Interviewer: The target is a SAUR family protein from Pentapetalae: MAKKEEAAGGRRRAPKGHFVVYVGNEMKRFVVPISYLHNPMFQQLLNNAADEYGYSNQNGIVLPCDVSTFNSLISFLGNN

The starting antibody Fv, numbered sequentially along each chain, is: VH: QITLKESGPTLVKPTQTLTLTCTFSGFSLSDIGVAVSWIRQPPGKALEWLASIFAGTYKTYNPSLKSRLTVTKDTSKNQVVLTMTNMDPVDTATYYCARTGKPDSVYWGQGTLVTVSS VL: DIQMTQSPSSLSTSVGDRVTITCRASQDISDNLAWYQQKPGKAPKLLIYDADNLASGVASRFSGSGSGTDFTFTISSLQPEDVATYFCQQSYTDTRTFGQGTKLEIK

This is the structural model for those sequences.
Amino acid sequence: MAKKEEAAGGRRRAPKGHFVVYVGNEMKRFVVPISYLHNPMFQQLLNNAADEYGYSNQNGIVLPCDVSTFNSLISFLGNN
Amino acid sequence: QITLKESGPTLVKPTQTLTLTCTFSGFSLSDIGVAVSWIRQPPGKALEWLASIFAGTYKTYNPSLKSRLTVTKDTSKNQVVLTMTNMDPVDTATYYCARTGKPDSVYWGQGTLVTVSS
Amino acid sequence: DIQMTQSPSSLSTSVGDRVTITCRASQDISDNLAWYQQKPGKAPKLLIYDADNLASGVASRFSGSGSGTDFTFTISSLQPEDVATYFCQQSYTDTRTFGQGTKLEIK
């Protein structure tokens, strides 16, 4: 399950065991568990993002999908 | 400072293809998370989203108009081009380009009125 | 696709009055909603993003609230310069649907 952000203000780093992704036209920020990296569907989304944008560790991961699509994936992962 | 300006024909005949160029400064489409979007507004009517284009190959189109729209970019020239085929008088509108992709700031061009008439 | 319905379509009130405009989404969009102001002959201006966040440089008399399908935009004390059309926009899907707008006038 997604966890709340640590500490105050600004673009905070994710809590331990989590990482940040940015989704949609508005770069909506999500904090997701590192355990999602083991899921093949989530890995495919990350590969698509790397193909589109390259990878930047400093700025989090930008996903080329809308919030609706991302929420569908997260809901699926939460049921499995 | 971020600016955008639309350019292209202001009068188009029915069935012709409209080509509009958005020239912008103060940002680059190589910047991750930034998009340029096209929006139109018929006189006295609601705004209608047409298309968005991002840094990579990701593009979105209004589904009701998708068969008529193409958006392309030239990142080195800071330009985005919208092409809309088979124009009709109902397509008469002010066409805007905008820098989008950031929730807390959206920058719009001044808009260009395109009239479709014989 | 997601339809955005605003209410009312027009509104005429006095300087100093509290103004309330609503926007309803045809499905749950969480907080992915923006409010814009448009004056005649001008491009829209962003006022509120993510339902309740004030955009940079926007006066504090403007506010937004809501989540899911029902959203409210408020001007706490109407000023003469607030005469404009106001509209919402969803950002939950890439199509970014706009509401029809609410024309605000002063009596």

Designer: Every structure here, and every verdict on whether binding rises, falls or holds, is computed rather than measured.

Interviewer: So if I introduce light T93N, does binding go down?

Designer: Yes, predicted binding drops. Light Thr93, in CDR-L3, only grazes target Asp66 and Ser68, yet with asparagine the complex cannot be modelled reliably. Such faint contacts don't explain the loss. The starting design remains our template.

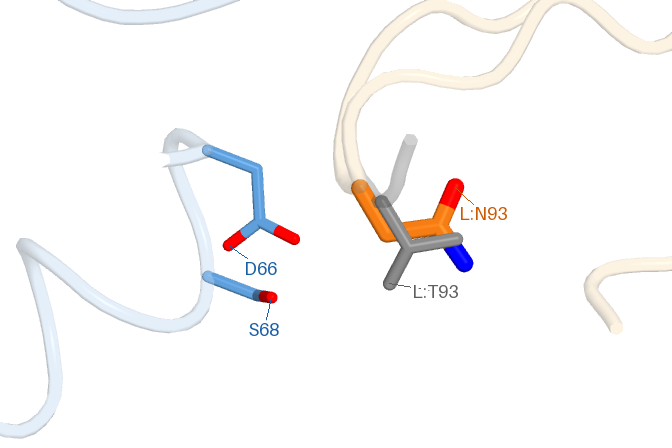
Light T93N beside target Asp66 and Ser68, with the old side chain gray, the new one orange and target residues blue. Throughout, dashed lines are the polar contacts of just the one model drawn; only those that persist from model to model count as bonds in the text.

Interviewer: Does light R96L improve binding to the target?

Designer: No, it's predicted to be roughly neutral, so the template stays. Leucine keeps this CDR-L3 position against target Asn25 but gives up arginine's salt bridge to target Glu26. Light Ser91 gains a hydrogen bond to that glutamate and heavy Phe54 meets target Met27, which may compensate.

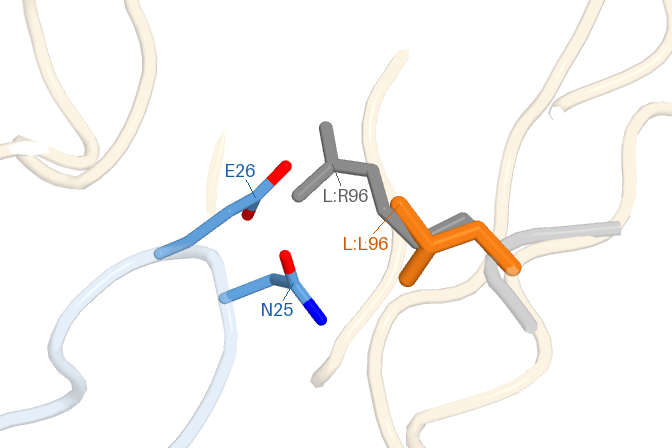
Light R96L with target Asn25 and Glu26.

Interviewer: Suppose heavy P103A were present. Would the antibody become a poorer binder?

Designer: No, it's modelled as about as good as before. In CDR-H3, proline's packing against target Glu26 gives way to a backbone hydrogen bond with that residue. Unlike proline, alanine has a backbone NH to offer, but the trade looks even and isn't kept.

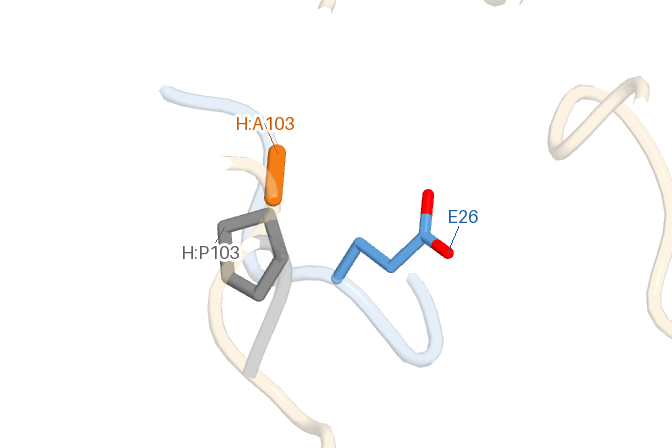
Heavy P103A with target Glu26.

Interviewer: What's the binding verdict on light T93H?

Designer: Unfavorable: weaker predicted binding. As with asparagine, replacing a threonine that just brushes target Asp66 and Ser68 leaves the antibody's placement uncertain, so there are no new contacts to interpret. Threonine stays.

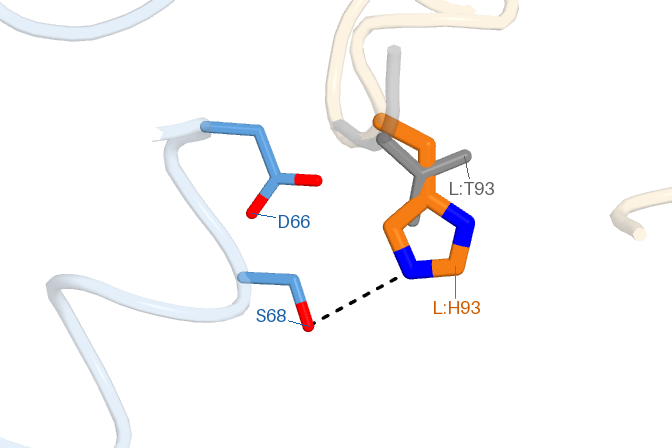
Light T93H near target Asp66 and Ser68.

Interviewer: Does binding rise after light S91R?

Designer: Yes, it's predicted to rise greatly. Light Ser91 in CDR-L3 hardly reaches target Glu26 and Val67. Arginine lies against that glutamate and forms a salt bridge with it. Its reach and positive charge probably outweigh the lost hydrogen bond from light Tyr92 to target Asn71. This variant becomes the template.

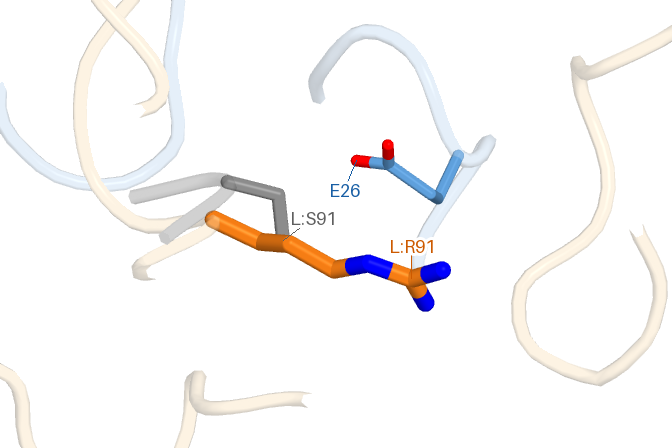
Light S91R with target Glu26.

Interviewer: What does heavy G33K do to the strength of the complex?

Designer: It strengthens it, by prediction. Glycine at this CDR-H1 position makes only glancing contact with target Met27. Lysine rests against target Tyr22 and Asn59 and hydrogen-bonds to the latter's backbone, although it approaches the like-charged target Arg11.

Elsewhere, heavy Ser37 and Thr100 gain hydrogen bonds to target Asn25, and heavy Lys102 pairs backbones with target Glu26, which heavy Pro103 stops packing against. The added contacts seem to outweigh any repulsion, and the swap joins the template.

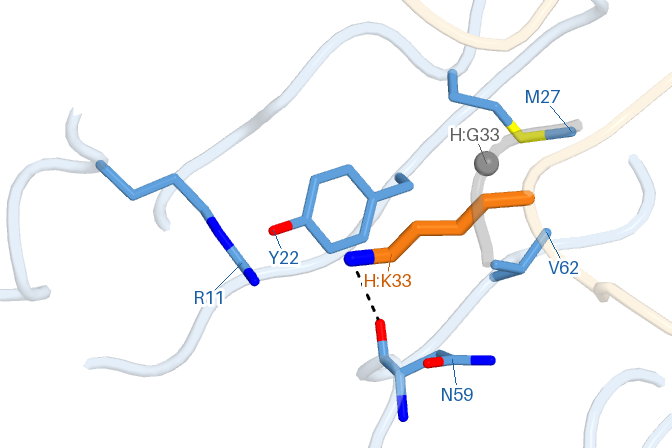
Heavy G33K among target Arg11, Tyr22, Met27, Asn59 and Val62.

Interviewer: If I introduce heavy T100R, does binding go down?

Designer: Yes, computed binding drops steeply. Heavy Thr100 in CDR-H3 hydrogen-bonds to the backbone of target Asn25. Arginine bonds to the backbone of target Glu26 instead, and the antibody shifts. Heavy Ile32 leaves target Tyr53 and Val62, while heavy Lys33 trades target Tyr22 for Tyr53 and Gly60. Arginine is probably too bulky here, despite the nearby acid, and is dropped.

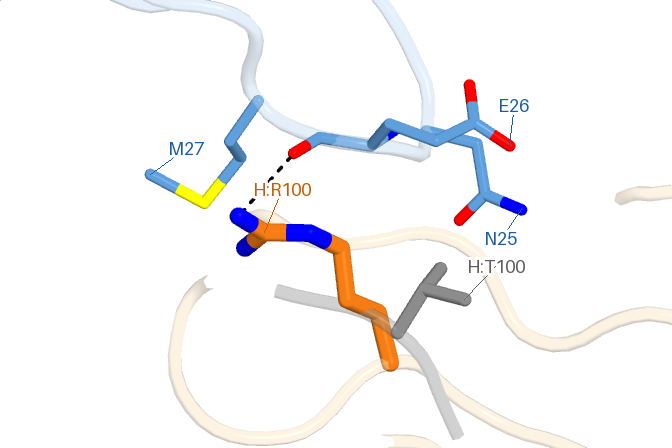
Heavy T100R with target Asn25, Glu26 and Met27.

Interviewer: Does light T93N improve binding on the current template?

Designer: No, it makes predicted binding worse here too. Asparagine skims target Asp66 and Ser68 just as threonine does, so the contacts offer no reason. The template is unchanged.

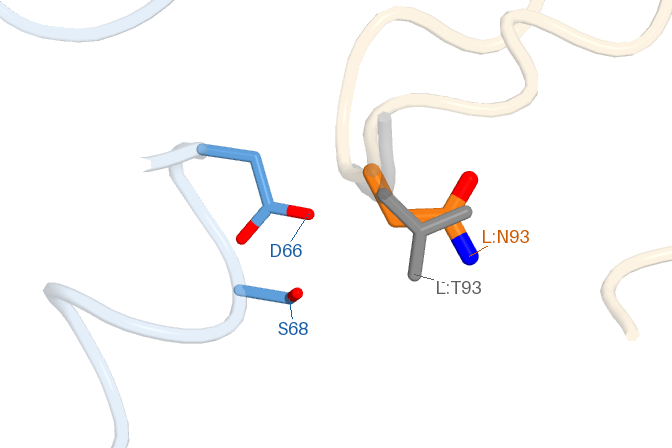
Light T93N near target Asp66 and Ser68.

Interviewer: Suppose heavy I32D were present. Would this be a poorer binder?

Designer: No, it's expected to be about as good. Isoleucine in CDR-H1 sits against target Tyr53, Asn59 and Val62, whereas aspartate merely grazes the tyrosine. Heavy Lys33 loses its Tyr22 packing and Asn59 hydrogen bond on the target but picks up target Gly60 and Val62, perhaps filling the gap. The swap isn't carried forward.

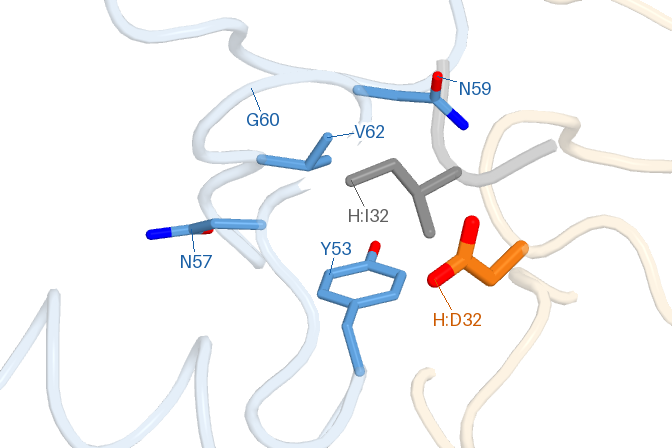
Heavy I32D with target Tyr53, Asn57, Asn59, Gly60 and Val62.

Interviewer: What's the verdict on light R91S?

Designer: Unfavorable: weaker modelled binding. Serine still touches target Glu26 but cannot form the salt bridge, and heavy Thr100 and Lys102 lose their hydrogen bonds to the target's backbone. That supports a role for the charge pair, so arginine stays.

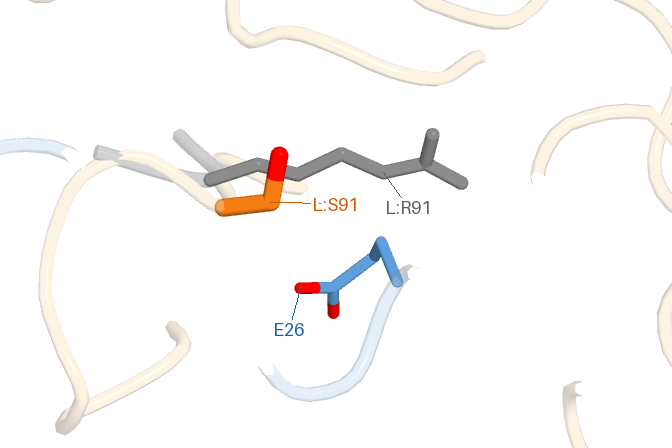
Light R91S with target Glu26.

Interviewer: Tell me whether binding rises after heavy G56K.

Designer: No, it stays flat in the prediction. This CDR-H2 glycine scarcely meets target Glu52 and Tyr53. Lysine hydrogen-bonds to that glutamate through its own backbone, with no salt bridge. Heavy Ala55 gains packing there too, but heavy Ile32 loses target Val62 and heavy Lys33 its bond to target Asn59. Gains and losses appear to cancel, and the template stands.

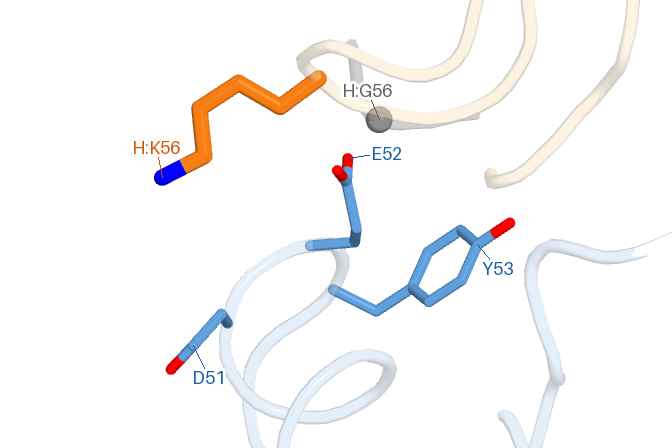
Heavy G56K beside target Asp51, Glu52 and Tyr53.

Interviewer: What does heavy P103A do to the complex now?

Designer: It's predicted to weaken it. In this template, proline leans on target Lys28. Alanine gives that up and again bonds to the backbone of target Glu26, but heavy Lys102 loses its own bond there. The new bond may simply replace an existing one, which would explain why a once neutral swap now has a cost. Proline stays.

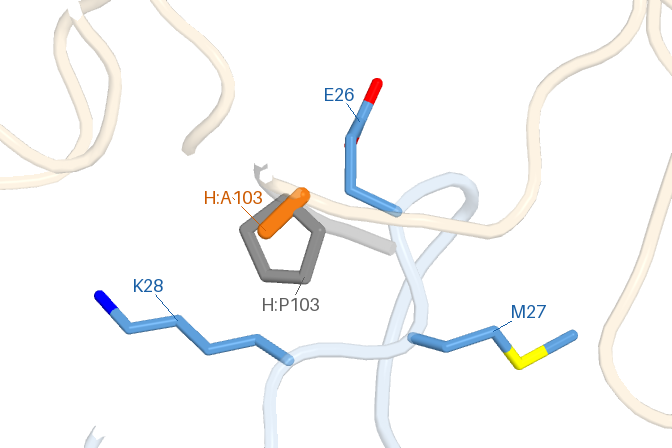
Heavy P103A with target Glu26, Met27 and Lys28.

Interviewer: So if I introduce heavy S52R, does binding go down?

Designer: Yes, predicted binding falls sharply. Heavy Ser52 in CDR-H2 already hydrogen-bonds to target Asn25. Arginine does too and adds packing, but light Arg96 loses its contact with that asparagine, and heavy Ala55 comes off target Tyr53. Crowding is a likely cause, and serine is retained.

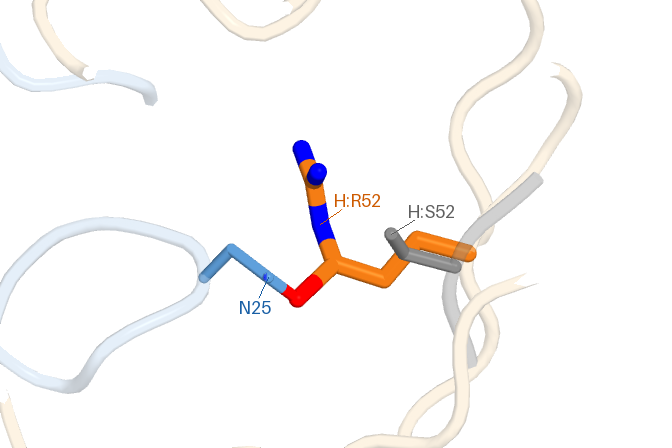
Heavy S52R with target Asn25.

Interviewer: Does heavy V34Y improve binding?

Designer: No, it makes computed binding far worse. Valine in CDR-H1 lightly touches target Met27, while tyrosine finds no lasting contact, and neighboring heavy Lys33 loses hold of target Tyr22 and Asn59. The large ring may distort the loop. Valine stays.

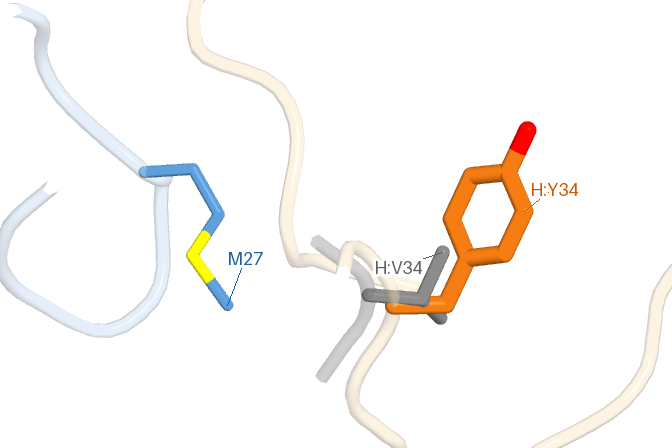
Heavy V34Y near target Met27.

Interviewer: Suppose heavy Y58R were present. Would the antibody bind more poorly?

Designer: No, it's predicted to bind better. Arginine preserves this CDR-H2 position's backbone hydrogen bond to target Glu52 and its packing against target Pro64, and extends to target Cys65. Heavy Ala35 also settles against target Asn25. No new salt bridge appears, so broader packing may be the reason. This variant becomes the template.

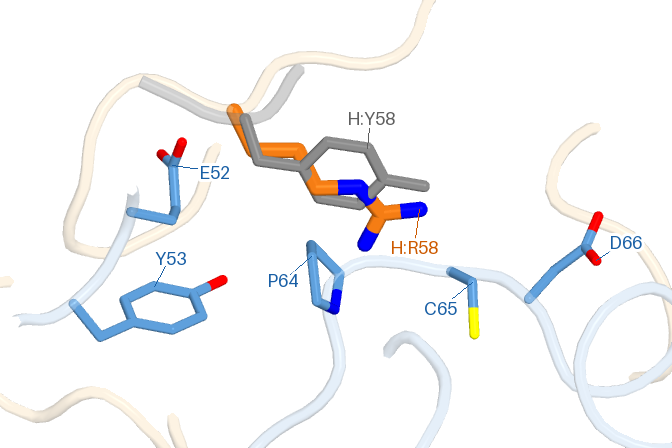
Heavy Y58R with target Glu52, Tyr53, Pro64, Cys65 and Asp66.

Interviewer: What's the binding verdict on heavy K33M?

Designer: Indifferent: no real predicted change. Methionine keeps target Tyr22, loses the packing and hydrogen bond at target Asn59, and gains target Met27. That suggests a long side chain matters more here than a positive charge. The template keeps lysine.

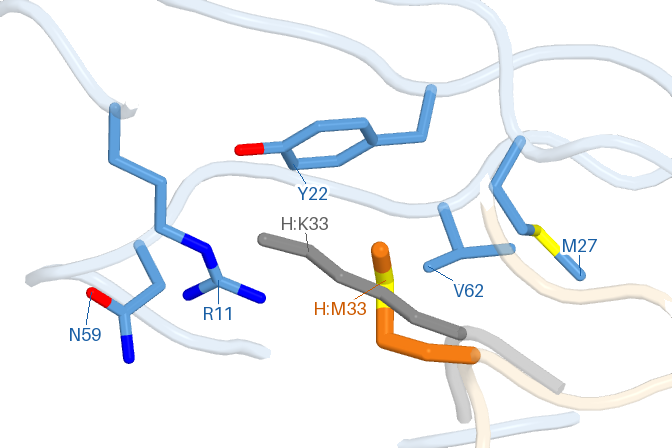
Heavy K33M among target Arg11, Tyr22, Met27, Asn59 and Val62.

Interviewer: Which variant is best overall?

Designer: The one with light S91R + heavy G33K + heavy Y58R, predicted to bind far better than the start, with a confidently modelled interface: VH: QITLKESGPTLVKPTQTLTLTCTFSGFSLSDIKVAVSWIRQPPGKALEWLASIFAGTRKTYNPSLKSRLTVTKDTSKNQVVLTMTNMDPVDTATYYCARTGKPDSVYWGQGTLVTVSS VL: DIQMTQSPSSLSTSVGDRVTITCRASQDISDNLAWYQQKPGKAPKLLIYDADNLASGVASRFSGSGSGTDFTFTISSLQPEDVATYFCQQRYTDTRTFGQGTKLEIK

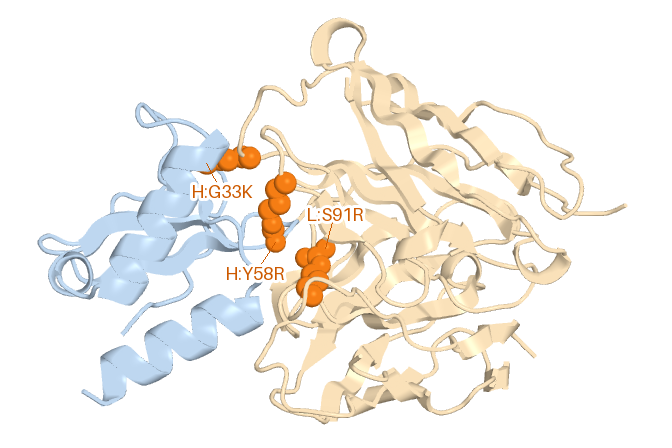
The whole final complex, with the target pale blue, the antibody pale orange and the side chains that differ from the start as orange spheres.

Interviewer: What does this target want from a binder?

Designer: The predictions favor an interface centered on target Asn25 and Glu26. Arginine at light 91 pairs with the glutamate, while small hydroxyl side chains at heavy 52 and 100 hydrogen-bond to the asparagine. They also favor a long side chain at heavy 33, lysine or methionine, against target Tyr22, arginine at heavy 58 along target Pro64 and Cys65, and proline at heavy 103 beside target Lys28.

In the model, light Asp31 and Asp50 form salt bridges with that target lysine, and light Tyr92 pairs backbones with target Val67 and Ser68, though no swap tests them. Heavy 32 and light 96 each tolerate a very different residue.

The predictions argue against arginine at heavy 52 or 100, tyrosine at heavy 34, and asparagine or histidine at light 93. Length seems to help where a side chain has room to reach the target, and to hurt where it dislodges its neighbors' contacts.